Designing a minibinder against a KTSC domain-containing protein

The target is a KTSC domain-containing protein from Amycolatopsis azurea.

Target sequence: GDQRSPQARCPDNRGKLTPSESSPVNRQSVTSTNIASIGYDPQTRTLEIEFHNGRVYQYSGVSEATATALLNAASHGQHFNLYVKDRYTTRRIA

Starting binder: SPEERSMRADMLIQSIMGKAEGMFHRFLKIVRRMGGSSELVRRLRREFYRIMRRILEIIERARRAQ

A model of the two together, with the target as the first chain:
């Protein structure tokens, strides 16, 4: 539709013209007091975190190793506090 | 700005919730070492997360009322 802006172009559907603007990152649900889901895009090095209050944040320049460590942490909330919070450029997307 | 203030409040709330989660996981390790069953541990986790989620909901409602 109209809000798919370029509609008539096939290749347009495959390439995003604004890669620096966040793309939705695929997230997986986790069990945590405050974190609802976590996702990582290695191409853009973007870590995306949905909190249970409905807010979603993106963190830039995050290594795959750092994202994997967060996903595998025994306490996602505590791990976030220690290794992610306030350490990366952060943008709220929701 | 209002948005920066909101993000700062969010980060404080999430920091507190994450600390509580970490303390709880240490508590569960003690329960296991003292012979707590897998069933007891699972039930304690379920109840803790349920209570903490309700607390977060109450906080969020209060923020929206402002």
């Amino acid at each position: 539709g109209d809000q798919r802006s370029p509609q008539a172009r096939c290749p347009d559907n495959r390439g995003k013209l604004t890669p620096s603007e966040s793309s939705p990152v695929n997230r997986q649900s986790v069990t945590s007091t405050n974190i609802a889901s976590i996702g990582y895009d290695p191409q853009t090095r973007t870590l995306e975190i949905e909190f249970h209050n409905g807010r979603v944040y993106q963190y830039s320049g995050v290594s795959e190793a750092t994202a994997t460590a967060l996903l595998n942490a025994a306490s996602h909330g505590q791990h976030f506090n220690l290794y992610v919070k306030d350490r990366y450029t952060t943008r709220r997307i929701a | 700005s209002p948005e920066e203030r909101s993000m700062r409040a969010d980060m404080l709330i999430q920091s507190i919730m994450g600390k509580a989660e970490g303390m709880f996981h240490r508590f569960l390790k003690i329960v296991r070492r003292m012979g707590g069953s897998s069933e007891l541990v699972r039930r304690l986790r379920r109840e803790f997360y349920r209570i903490m989620r309700r607390i977060l909901e109450i906080i969020e409602r209060a923020r929206r009322a402002q």

All structures and binding outcomes here are computed predictions, with no experimental measurements behind them.

(1) The starting binder is our first reference. M11L changes a methionine in its first helix that only grazes target K85. With M11L introduced, the predicted affinity for the target holds about steady. The leucine rests against target F51 and Y57, but this added hydrophobic contact brings no clear benefit, and the reference stays.

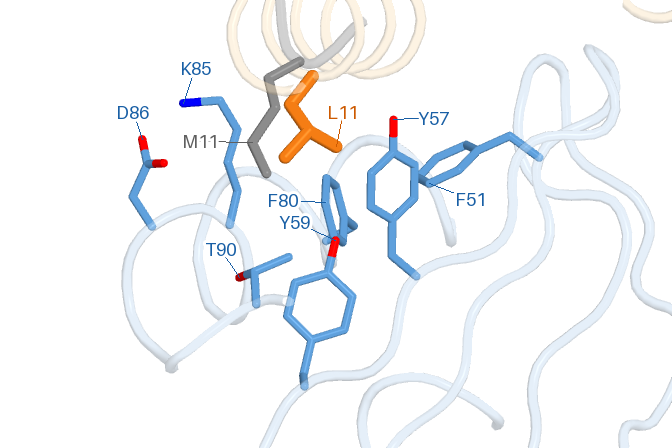
M11L near target F51, Y57 and K85, with the old side chain gray, the new one orange and target residues blue. Dashes in these pictures mark polar contacts in a single prediction; the text follows the consensus of the predictions, so the two can differ.

(2) E21K reverses a charge in helix 1. The glutamate hydrogen-bonds to target S32 and S75 and to the backbone of target T33 and G77. The direction for predicted binding is sharply downward. The mutant cannot be placed reliably on the target, so its contacts are unknown. A carboxylate accepts hydrogen bonds from hydroxyls and backbone amides, and lysine probably fails because it cannot do the same.

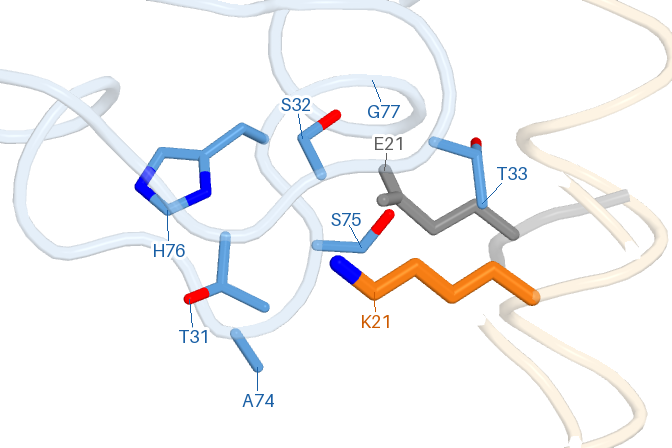
E21K among target S32, T33, S75 and G77.

(3) M7L replaces a helix 1 methionine that lies against target Y57. With M7L, the binder's predicted hold on the target loosens greatly. Leucine still touches that tyrosine, and binder E21 even gains hydrogen bonds, so the contacts do not explain the loss. Methionine stays.

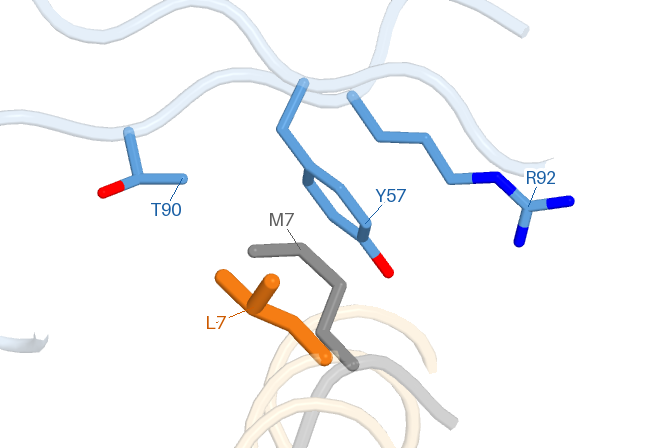
M7L beside target Y57, T90 and R92.

(4) H25D replaces a helix 1 histidine that hydrogen-bonds to the backbone of target A74 and leans on target S75. With H25D introduced, the predicted affinity rises. The aspartate only brushes those residues, but elsewhere binder S6 and E21 gain hydrogen bonds to target R55 and T33, respectively, and binder L56 meets target N34. The benefit may come from the negative charge or from a small resettling of the binder. This mutant becomes the reference.

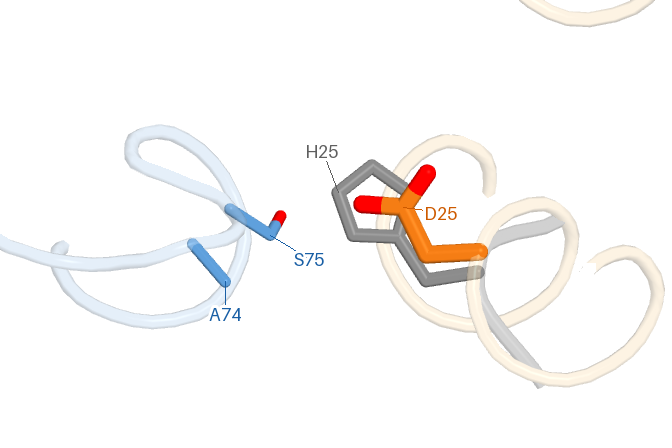
H25D near target A74 and S75, with the old binder superimposed on the new pose.

(5) S15R replaces a helix 1 serine that touches target K85 and makes a backbone hydrogen bond to target N81. Predicted binding moves strongly upward. Arginine keeps the same contacts, so they alone do not explain the gain. Nearby, binder M11 settles against target K85, while binder Q14 reaches target F80 and the backbone of target G77, giving up a backbone hydrogen bond to target N34. Better seating of the helix is a possible cause. S15R joins H25D in the reference.

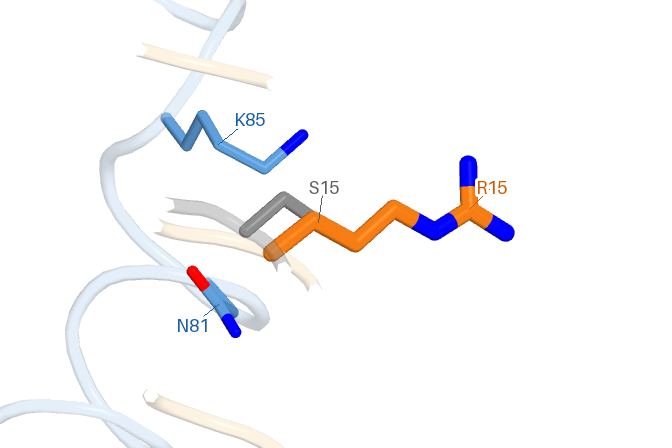
S15R beside target N81 and K85.

(6) M17F puts an aromatic ring in helix 1, where methionine touches target N34 and makes a backbone hydrogen bond to target T33. With M17F, the modelled hold is essentially unchanged. Phenylalanine lies against both residues without the hydrogen bond. Binder D10 gains a salt bridge to target R92, while binder M7 and M11 lose contact with target aromatic rings. These changes may cancel, and the reference stays.

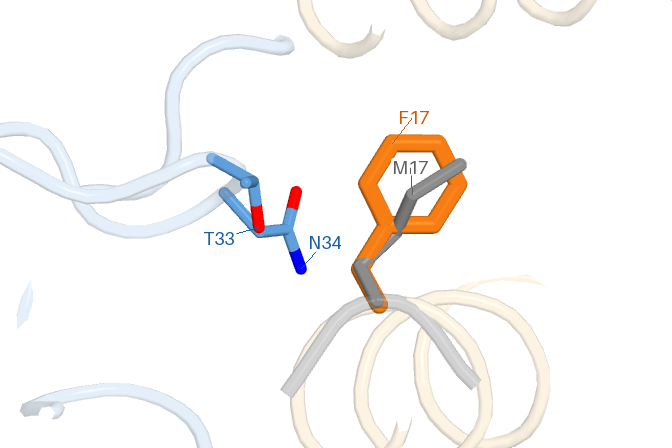
M17F beside target T33 and N34.

(7) E21Y replaces the glutamate that now hydrogen-bonds to target S32, T33 and S75 and to the backbone of target T33, H76 and G77. With E21Y introduced, the predicted affinity falls steeply. No trustworthy bound arrangement emerges. A bulky, neutral ring presumably cannot stand in for a carboxylate between these target loops.

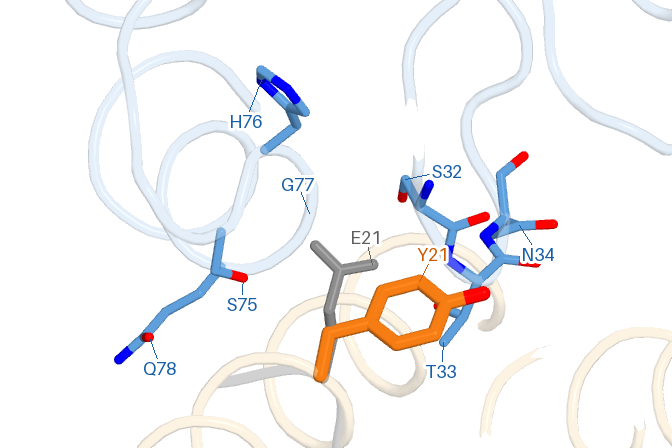
E21Y, with the mutant superimposed on the earlier design's pose, among target S32, T33, S75, H76 and G77.

(8) Y49I changes a tyrosine in helix 2 that rests on target T31 and T33. The direction for computed binding is upward. Isoleucine touches both and also target S32, suggesting that a compact, branched side chain fits this loop better. Farther away, binder S6 hydrogen-bonds to target R55 and binder D10 pairs with target R92, although binder M11 leaves target F51 and F80. The reference now carries H25D, S15R and Y49I.

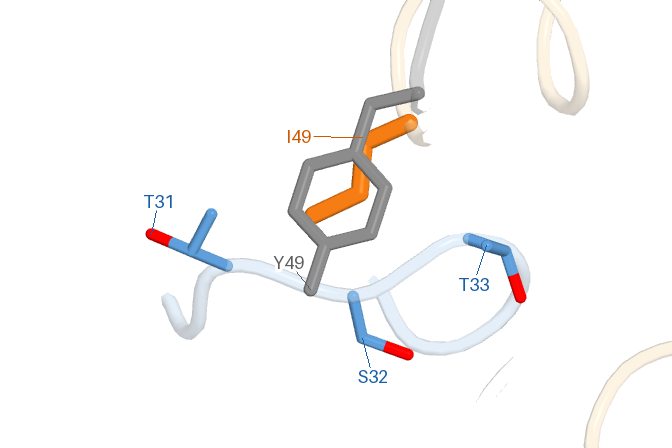
Y49I beside target T31, S32 and T33.

(9) R15H replaces the arginine, which makes a backbone hydrogen bond to target N81 and sits near the like charge of target K85. With R15H, the predicted hold loosens. Histidine keeps the hydrogen bond and touches both residues, but binder D10 loses its salt bridge to target R92, and binder M11 parts from target K85. Arginine thus outperforms both serine and histidine despite the neighboring positive charge, perhaps through an indirect effect on how helix 1 sits.

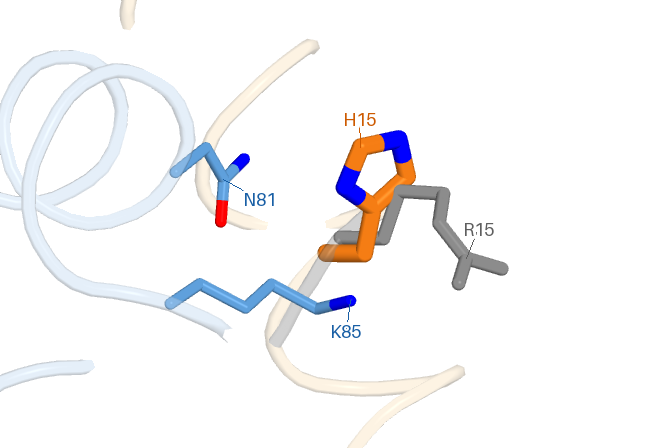
R15H beside target N81 and K85.

(10) S6D adds a negative charge early in helix 1, where serine hydrogen-bonds to target R55 and R92. With S6D introduced, the computed affinity stays about level. Aspartate forms salt bridges with both arginines, but binder D10 loses its own to target R92. The two acids may simply compete for a partner. Serine is retained.

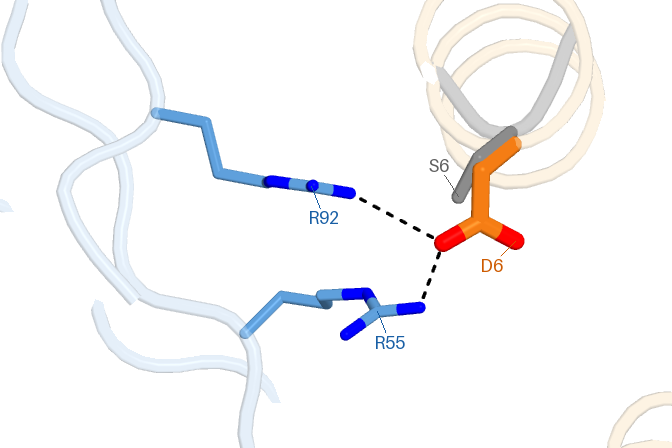
S6D near target R55 and R92.

(11) I49P replaces the helix 2 isoleucine that covers target T31, S32 and T33. Predicted binding moves downward. Proline hardly reaches this loop, and binder S6 and M7 lose their contacts with target R92. Poorer packing is a likely cause, and proline, which lacks an amide hydrogen, may also disturb the helix.

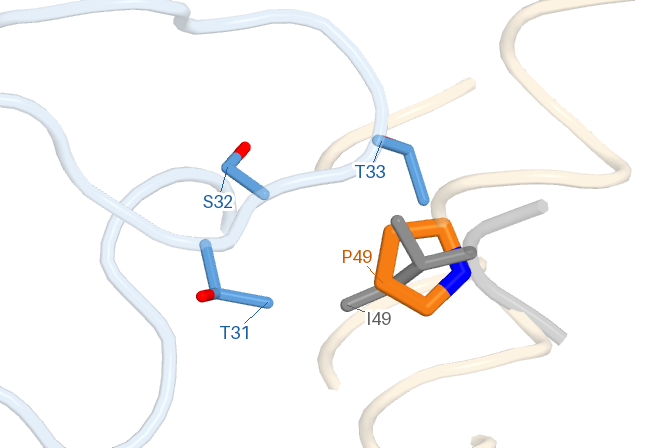
I49P beside target T31, S32 and T33.

(12) M11N puts a short polar side chain in place of the methionine lying against target K85. With M11N, the expected hold is much the same. Asparagine keeps that contact and hydrogen-bonds to target K85 and D86. Such bonds may only repay the cost of displacing water, and the substitution is not kept.

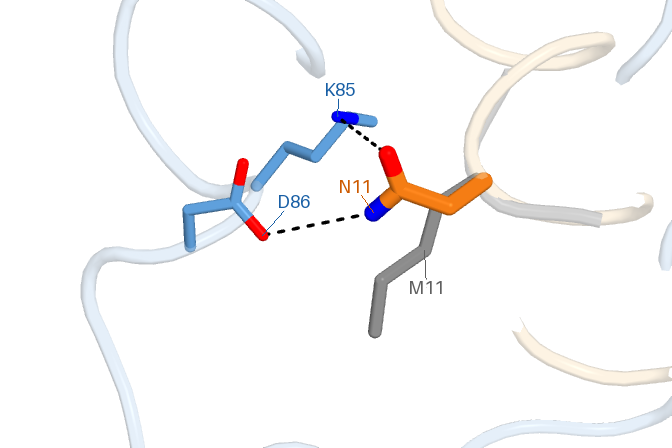
M11N near target K85 and D86.

(13) M11Q exchanges the same methionine, with its contact to target K85, for a longer amide. With M11Q introduced, the predicted affinity holds roughly steady. Glutamine also rests on that lysine. Since leucine and asparagine are tolerated too, side-chain polarity seems to matter little here. The reference stays.

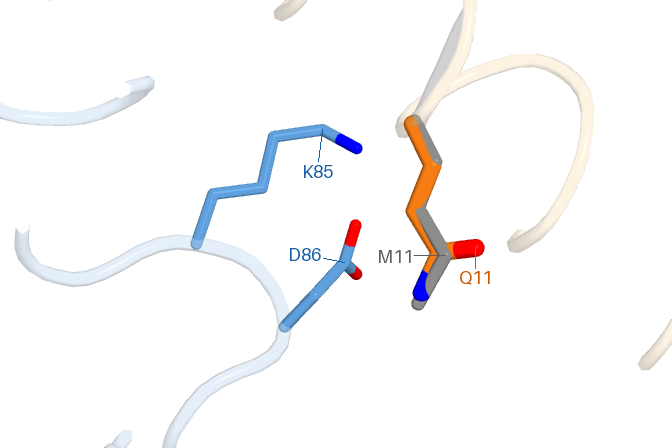
M11Q near target K85 and D86.

(14) E21S shortens the residue that hydrogen-bonds to target S32 and T33 and to the backbone of target T33, H76 and G77. The direction for modelled binding is downward. Serine makes only glancing contact with target T33 and S75, and is probably too short to link the loops. The loss is smaller than with lysine or tyrosine, perhaps because serine adds neither bulk nor an opposite charge.

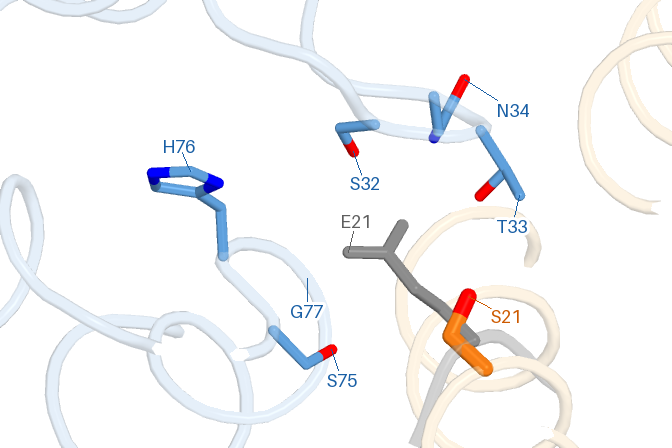
E21S among target S32, T33, S75, H76 and G77.

(15) M52H replaces a helix 2 methionine that touches target T33. With M52H, the predicted hold is about unchanged. The new histidine touches the same threonine, which suggests that either side chain can supply this contact. Methionine remains in the reference.

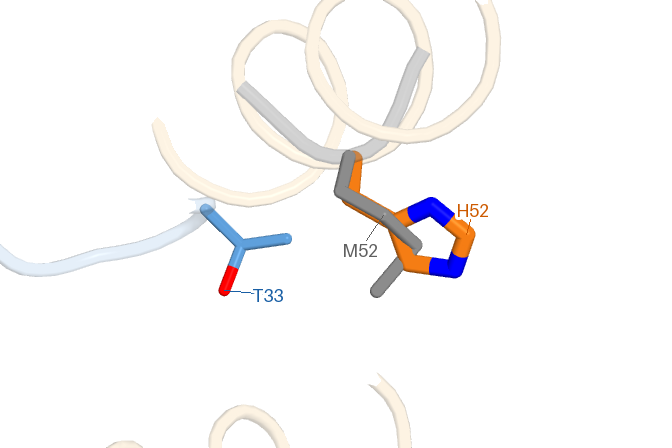
Binder substitution M52H beside target T33.

(16) R26D reverses the charge of a helix 1 arginine that just skims target Q78. Predicted binding shows no clear movement either way. Aspartate makes no lasting contact with the target, so this position probably lies outside the working interface. The substitution is not carried forward.

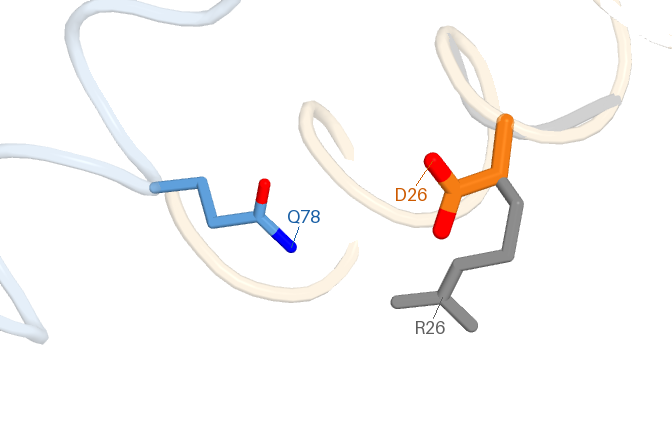
R26D near target Q78.

(17) D25S removes the charge from the aspartate, which in the current reference hydrogen-bonds to target S75. With D25S introduced, the predicted affinity falls. Serine scarcely reaches target A74 and S75, and binder M17 loses its backbone hydrogen bond to target T33. Aspartate beats both the larger histidine and the smaller serine, suggesting that its carboxylate matters more than simply being small.

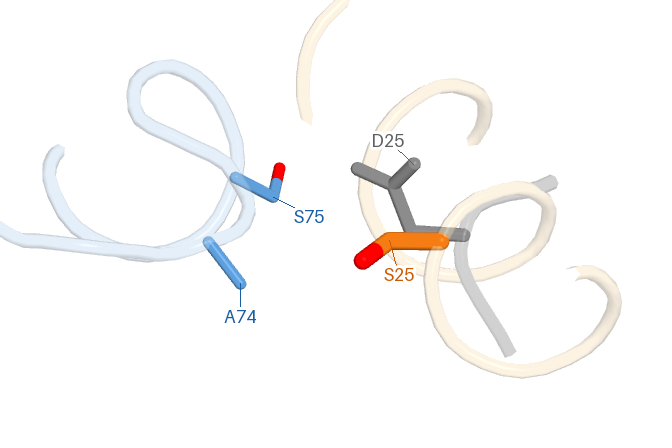
D25S near target A74 and S75.

The best design overall is mutant 8, which carries S15R, H25D and Y49I and is predicted to bind far better than the starting binder.

Final sequence: SPEERSMRADMLIQRIMGKAEGMFDRFLKIVRRMGGSSELVRRLRREFIRIMRRILEIIERARRAQ

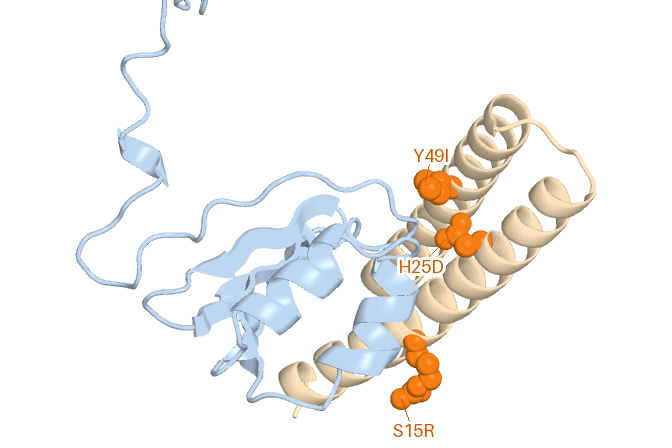
The whole final complex, with the target pale blue, the binder pale orange and side chains that differ from the start shown as orange spheres.

What does this target want from a binder? The predictions most consistently favor glutamate at binder position 21, where it links the target loop holding S32 and T33 to the backbone of target H76 and G77. Around this anchor, they favor aspartate at binder position 25, beside target S75, and isoleucine at binder position 49, against target T31 to T33. They also favor arginine at binder position 15 and methionine at 7, although the direct contacts explain neither preference.

In the models, binder D10 pairs its negative charge with target R55 and R92, and binder Q14 lies against target F51 and F80, but neither is tested by substitution. Binder positions 6, 11, 17, 26 and 52 tolerate the alternatives tried, and extra salt bridges or hydrogen bonds at 6 and 11 bring no clear predicted gain. The predictions argue most strongly against lysine or tyrosine at binder position 21 and leucine at 7, and also against serine at 21 or 25, histidine at 15 and proline at 49.